# Editing an antibody against a phage tail fiber protein

The target was a phage tail fiber protein from Bosea sp. Root670, possibly a single domain of it: MANLTSYARKKLGDHLVGHAAWTMPSPVYLALFTADPGLSGSFAAEVAGGDYARVNISAALSDADPTSGLIVNSTIITFPTPSASWGVVSHVGLCDAAAAGNLLTRQPLSVARLISSGDPFMLLEGQIQFSFA

The starting binder was an antibody Fv: VH: DVQLQESGPSLVKPSQTLSLTCSVTGDSSSIRIWSWIRKFPGNRLEYMGYVADEGYTRYNPSLKSRISITRDTSKNQYYLDLNSVTTEDTATYYCANYPGEYWGQGTLVTVSA VL: DIVLTQSPATLSVTPGNSVSLSCRASQSIRTNLHWYQQKSHESPRLLIKAASTRASGIPSRFSGSGSGTDFTLSINSVETEDFGMYFCQQYMGLPYTFGGGTKLEIK

Predicted structure:
Amino acid sequence: MANLTSYARKKLGDHLVGHAAWTMPSPVYLALFTADPGLSGSFAAEVAGGDYARVNISAALSDADPTSGLIVNSTIITFPTPSASWGVVSHVGLCDAAAAGNLLTRQPLSVARLISSGDPFMLLEGQIQFSFA
Amino acid sequence: DVQLQESGPSLVKPSQTLSLTCSVTGDSSSIRIWSWIRKFPGNRLEYMGYVADEGYTRYNPSLKSRISITRDTSKNQYYLDLNSVTTEDTATYYCANYPGEYWGQGTLVTVSA
Amino acid sequence: DIVLTQSPATLSVTPGNSVSLSCRASQSIRTNLHWYQQKSHESPRLLIKAASTRASGIPSRFSGSGSGTDFTLSINSVETEDFGMYFCQQYMGLPYTFGGGTKLEIK
């Protein structure tokens, strides 16, 4: 189970073995981080300020492939235009709420990116991938 | 504000390459994805593809073997090349940003012997 | 390819009345749909993003709704400048596809 946080591992595990039900997160949001949020799913390194907001990506994600378990973003994901620097974004994570909530997954970007004021941040089709093997 | 303008030939012979330029003026700093769309006679629109700032491209699969979209950031221009055209490529060609806040005026290209 | 079917092909309306334009997808596209307007001799204009979000500068009389396969563009109290063609476009995946359009004309 690559990239799952402790919260998601426990919720999935308990649900799968019939010990505690977990309601599917809906909608799901993509959050940006300047450092790895880690297994604990810390939001300490989440981008803040500059009109930053998480993006609802429920419509942008593929279904899981039945053979590989692969999920990709099938559409372009666009963040709000920064009104101030968001810093060097190195990681992204899947969240169950627009603010606060729980981090479900985390992963590095293939290349960390400085996001300056006025520069829209976008992720093209296929640039975010999740697999559960 | 941002303005887009298509330029290029209005007449191209079959089997040749159709080459168009989109010139961008104004504050284009907010534009990251540059698209080509065409409108055939009869009001049918076709999304041809895009190029992103990093040079990444995504093309309509029906055109993938014939299409190239490129950008010259120093000239604030981006380009469409469509190889091996036929009369079925006759259309009005538009450049636009994704998802379409800014469009060029469109240029009619006729493919005829 | 995902096919978008727009209906009606032509819609005649008296200014001041309200209308609804339909776009139906051949498979679920969730909310991955844009609406465009194209007036005679003009370029397309983005109206609605992601099924329901108005683009910047679009009057509040335009609204979008729907998800899955059935989508609606609504124009409350049509004005004379609203006459022209309306297209839906899906972006669930490549190739992005457009509907055949609805012509909105004066009754």

The site lay mostly on the target's loops, with nonpolar I76, P120 and L124 alongside acidic D63, D119 and E125, and a short helix contributing A59. We will mark binder residues HC for heavy chain or LC for light chain, numbered sequentially along each; unmarked residues are the target's. Every structure and binding effect here was computed, not measured.

## 1. HC 32, HC 58 and LC 92

We began with R to L at HC position 32, R to Y at HC 58 and M to E at LC 92, and predicted binding went down sharply. HC R32 had formed a salt bridge with D119, HC R58 had hydrogen-bonded to E125's backbone, and LC M92's backbone to S74. The variant had no reliable pose. Trading positive charge for negative may have suited this acidic site poorly.

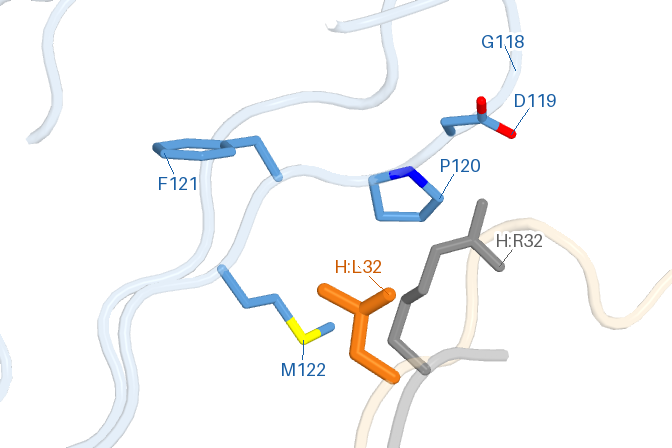
R to L at HC 32 near D119 and P120, overlaid on the earlier pose, with the old side chain gray, the new orange and the target blue. Throughout, dashed lines are the polar contacts of just the one model drawn; the description keeps to bonds found in a majority of the models.

## 2. HC 52, 56 and 58

Through A to G at HC position 52, Y to H at HC 56 and R to Y at HC 58, the binder's predicted affinity fell steeply. HC A52 and HC Y56 had rested against L124, beside the bond from HC R58 to E125. Thinner nonpolar cover might explain it, but no trustworthy pose emerged and no edit was isolated.

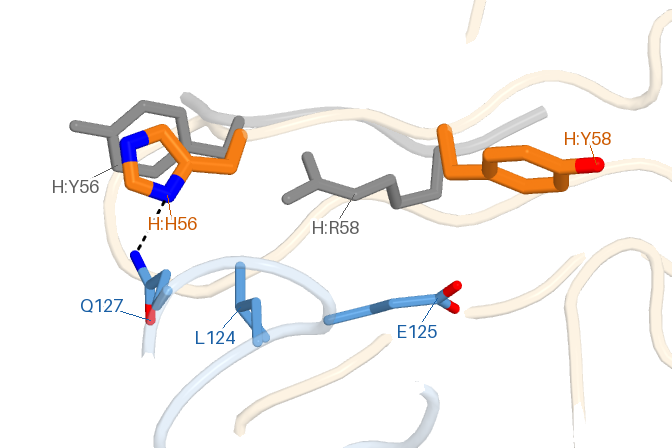
Y to H at HC 56 and R to Y at HC 58, near L124 and E125.

## 3. HC 98

Tested alone, Y to H at HC position 98 came out far behind the working design in the prediction. This CDR-H3 tyrosine had leaned on I76, and the variant could not be placed with confidence. A smaller, more polar ring probably covered the isoleucine less well.

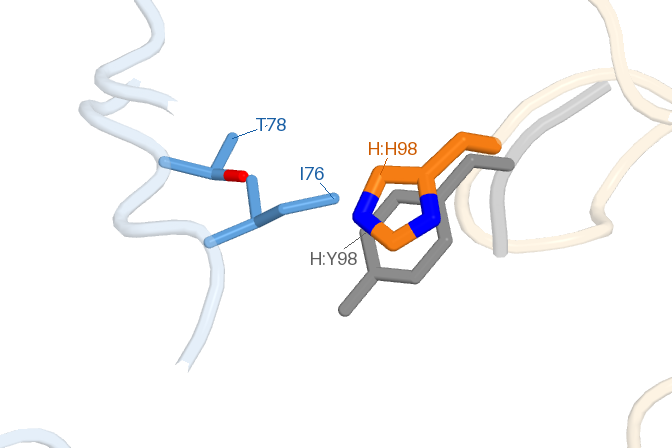
Y to H at HC 98 near I76 and T78, overlaid on the earlier pose.

## 4. LC 91

In this binder, Y to E at LC position 91 greatly reduced modelled binding. The CDR-L3 ring had lain against T75. Glutamate left no dependable pose, plausibly because it put a charge, costly to bury, where a broad surface had been.

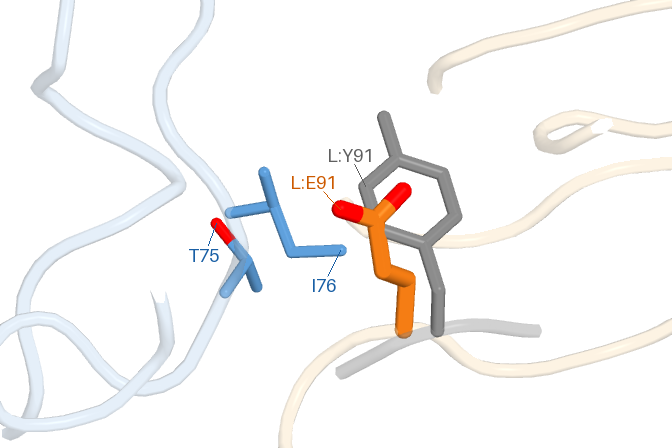
Y to E at LC 91, near T75 and I76.

## 5. LC 30

When we applied R to K at LC position 30, predicted binding went up. Like arginine, this CDR-L1 lysine touched A59, hydrogen-bonded to L61's backbone and paired with D63, so the local contacts did not explain the gain. Elsewhere, HC R58 acquired a salt bridge with E125. This became the working design.

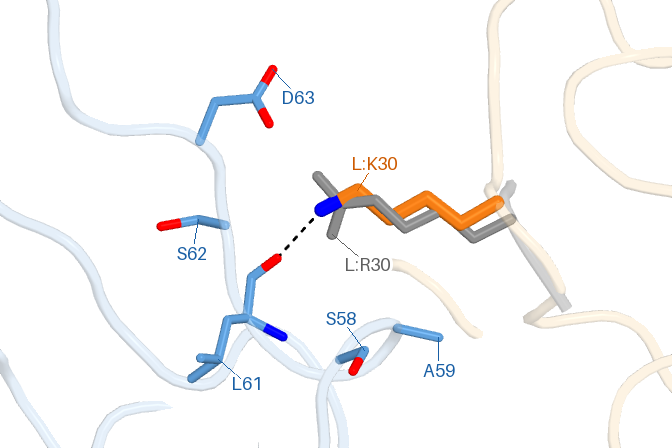
R to K at LC 30, near A59, L61 and D63.

## 6. LC 30, 91 and 92

With K to Q at LC position 30, Y to E at LC 91 and M to H at LC 92, computed affinity dropped heavily. No convincing pose replaced the old contacts with A59, L61, D63, S74 and T75. Glutamine could not supply a salt bridge, though LC E91, already damaging alone, may have been enough.

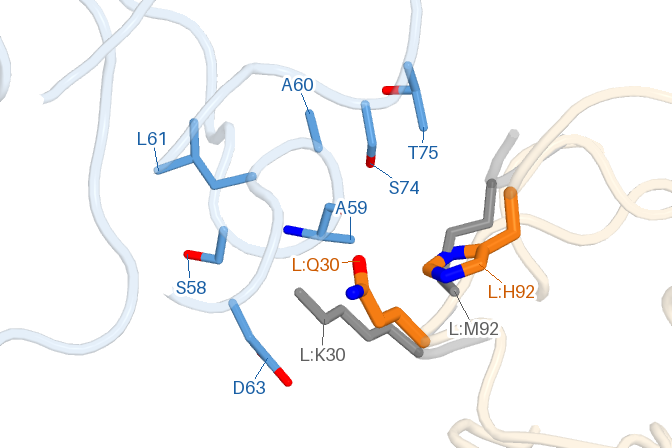
K to Q at LC 30 and M to H at LC 92 near D63 and S74, overlaid on the earlier pose.

## 7. HC 50, HC 56 and LC 30

Next, Y to R at HC position 50, Y to V at HC 56 and K to Y at LC 30 were predicted to land far behind the working design. The tyrosines had covered L124, with HC Y50 also reaching I76 and E125, while LC K30 had paired with D63. With the new pose uncertain, we could not apportion the loss.

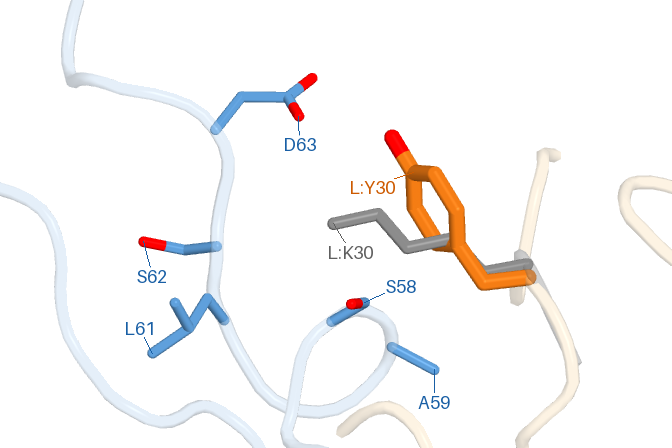
K to Y at LC 30 near A59 and D63, overlaid on the earlier pose.

## 8. HC 30, HC 32 and LC 96

Combining S to Q at HC position 30, R to Y at HC 32 and Y to N at LC 96 cut predicted binding severely. HC S30 had only grazed P120, but HC R32 had paired with D119 and LC Y96 had hydrogen-bonded to E125. No firm pose remained, perhaps because both acids lost a partner.

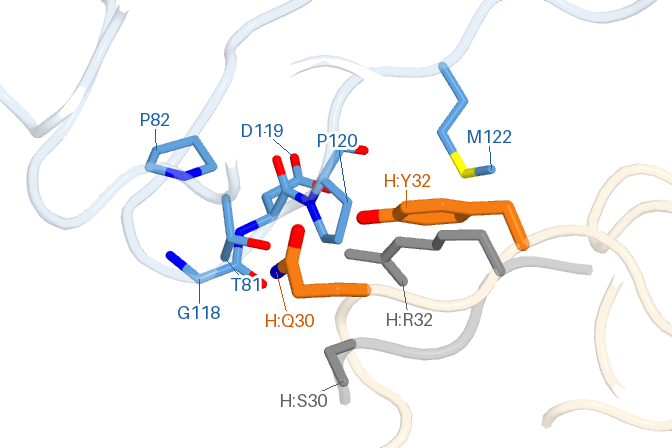
S to Q at HC 30 and R to Y at HC 32 near D119 and P120, overlaid on the earlier pose.

## 9. LC 30 and 92

Once we made K to V at LC position 30 and M to N at LC 92, modelled binding went far down, without a credible pose. Valine could not reproduce lysine's bonds to L61 and D63. LC M92 had bonded to S74 through its backbone, which asparagine shares, so the lysine seemed the likelier loss.

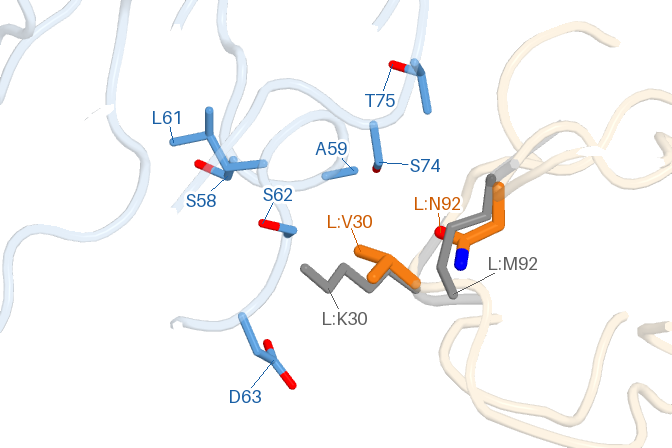
K to V at LC 30 and M to N at LC 92 near D63 and S74, overlaid on the earlier pose.

## 10. LC 32

Through N to V at LC position 32 alone, expected affinity fell a long way. The asparagine had sat against A59 and hydrogen-bonded to its backbone. Valine's side chain cannot make that bond, which may be why the model found no settled pose.

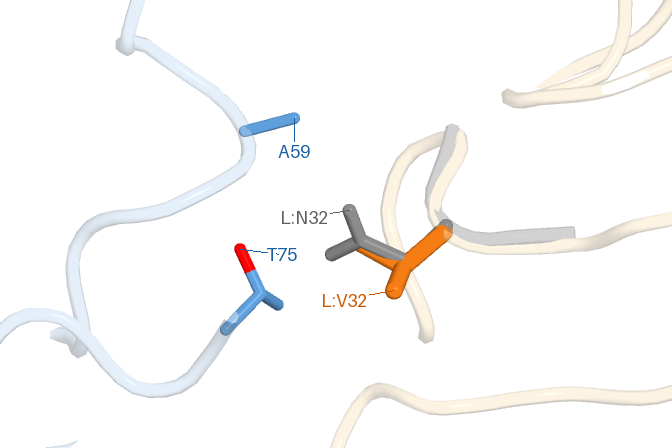
N to V at LC 32 near A59 and T75, overlaid on the earlier pose.

## 11. HC 56 and LC 92

Tested together, Y to I at HC position 56 and M to R at LC 92 came out ahead in predicted binding, and we kept both. Isoleucine preserved the packing on L124. Where methionine had bonded only to S74, arginine also reached the backbones of A59 and L61. Meanwhile, LC K30 lost its bond to L61, and HC I33 its contact with L124. Arginine's reach may have helped, though neither edit was tested alone.

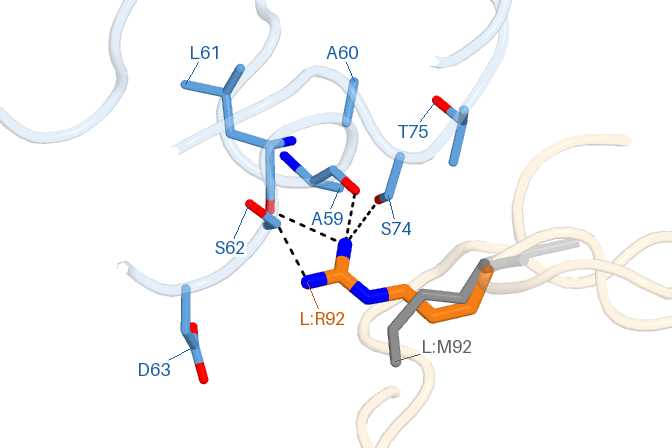
M to R at LC 92, near A59, L61 and S74.

## 12. HC 32

In this design, R to K at HC position 32 left computed binding essentially unaltered. Lysine kept the D119 salt bridge and the M122 contact, while giving up P120. Either positive side chain apparently served, and the working design retained arginine.

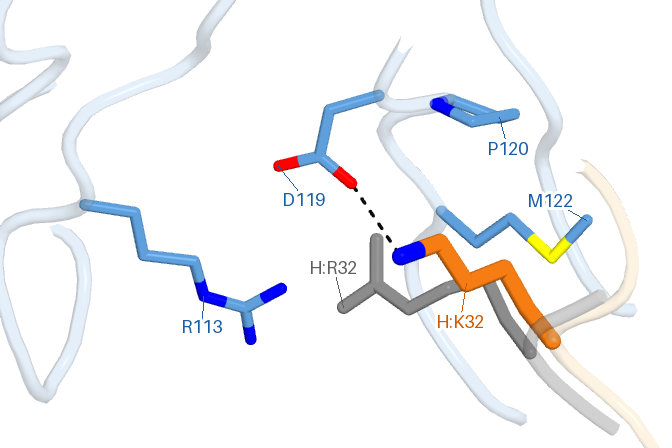
R to K at HC 32, near D119, P120 and M122.

## 13. HC 56 and LC 94

When we applied I to Y at HC position 56 and L to P at LC 94, predicted binding plunged and the pose became unreliable. HC I56 had touched L124, as tyrosine had earlier, and LC L94 had merely brushed E125. Suspicion therefore fell on proline, which could have distorted CDR-L3.

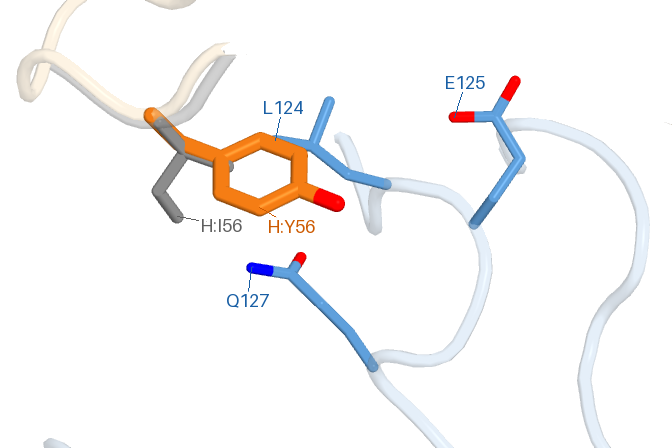
I to Y at HC 56 near L124 and E125, overlaid on the earlier pose.

## 14. HC 50

With Y to F at HC position 50, modelled affinity fell drastically. Tyrosine had nestled against I76, L124 and E125 and hydrogen-bonded to E125. Phenylalanine lacks only the hydroxyl, yet gave no assured pose, suggesting that this bond was an anchor.

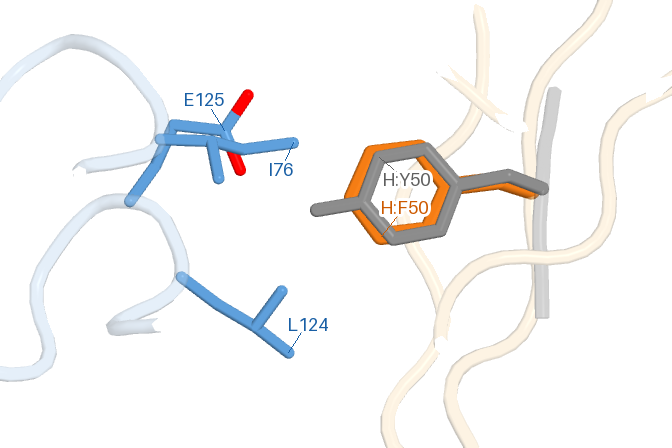
Y to F at HC 50, near I76, L124 and E125.

## 15. HC 30, HC 32 and LC 94

Together, S to M at HC position 30, R to K at HC 32 and L to N at LC 94 were predicted to beat the working design, and all were carried forward. Methionine packed against P120, which serine had only skimmed. Lysine kept arginine's partners, and asparagine made no lasting contact.

Elsewhere, HC I33 regained L124, HC R58 swapped its backbone bond for packing on E125, and LC R92 lost its hydrogen bond to S74. Better cover of P120 was a plausible cause, though never isolated.

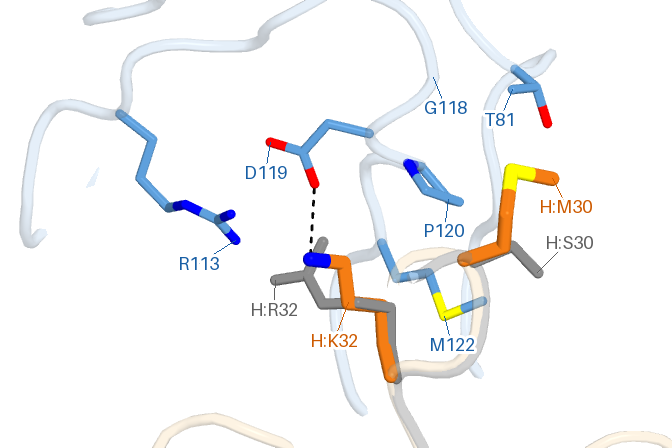
S to M at HC 30 and R to K at HC 32, near D119, P120 and M122.

## 16. HC 29

Here, S to G at HC position 29 reduced predicted binding. Serine had scarcely met P120, and glycine only brushed G118 and P120. HC E54 gained a salt bridge with R113, but HC K32 lost M122. Glycine may have loosened CDR-H1.

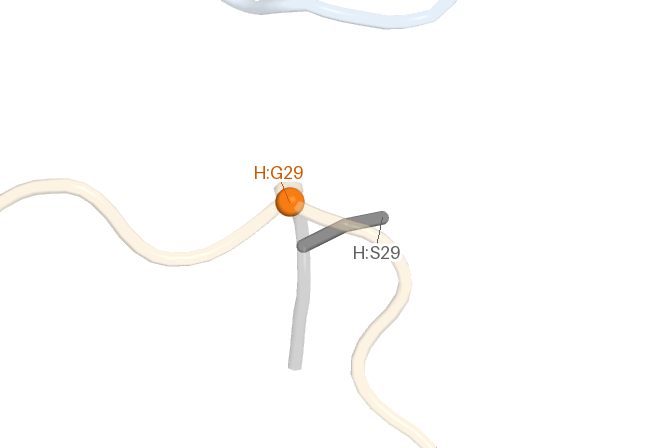
S to G at HC 29, with no target residue close enough to draw.

## 17. HC 32 and 98

After K to R at HC position 32 and Y to T at HC 98, computed binding went down sharply, with no secure pose. Arginine had previously matched lysine opposite D119, so the likelier cause was removing the ring from I76, echoing round 3.

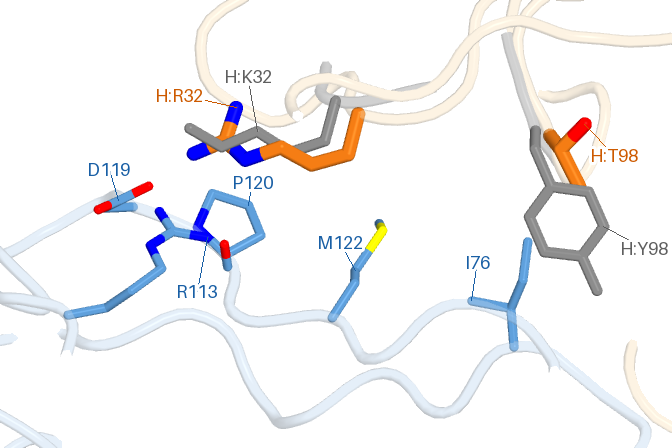
K to R at HC 32 and Y to T at HC 98 near D119 and I76, overlaid on the earlier pose.

## What the predictions favored

The best design came from round 15, with a confidently modelled interface and far better predicted binding than the start: VH: DVQLQESGPSLVKPSQTLSLTCSVTGDSSMIKIWSWIRKFPGNRLEYMGYVADEGITRYNPSLKSRISITRDTSKNQYYLDLNSVTTEDTATYYCANYPGEYWGQGTLVTVSA VL: DIVLTQSPATLSVTPGNSVSLSCRASQSIKTNLHWYQQKSHESPRLLIKAASTRASGIPSRFSGSGSGTDFTLSINSVETEDFGMYFCQQYRGNPYTFGGGTKLEIK

It carried HC M30, K32 and I56, together with LC K30, R92 and N94.

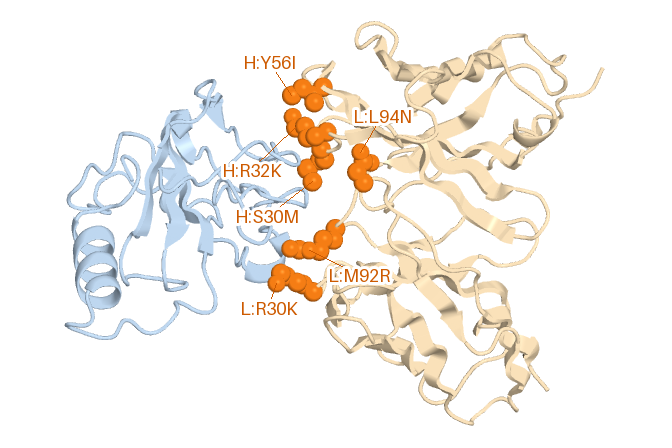
The final complex, with the target pale blue, the binder pale orange and changed side chains as orange spheres.

The predictions favored nonpolar cover for I76, P120, M122 and L124, supplied by HC M30, I33, Y50, A52, I56 and Y98, with the ring of LC Y91 against T75. For the acids, they favored lysine or arginine at HC 32 opposite D119, and HC R58 plus the hydroxyls of HC Y50 and LC Y96 around E125.

By the helix, they favored hydrogen-bond donors: LC N32 for A59's backbone, and LC R92 for those of A59 and L61. Lysine was preferred at LC 30, although it ultimately only packed on A59.

The clearest edits to avoid were those that lowered predicted binding alone: histidine at HC 98, glutamate at LC 91, valine at LC 32, phenylalanine at HC 50 and, less severely, glycine at HC 29. Proline at LC 94 and removing positive charges also looked risky, but were tested only in combinations.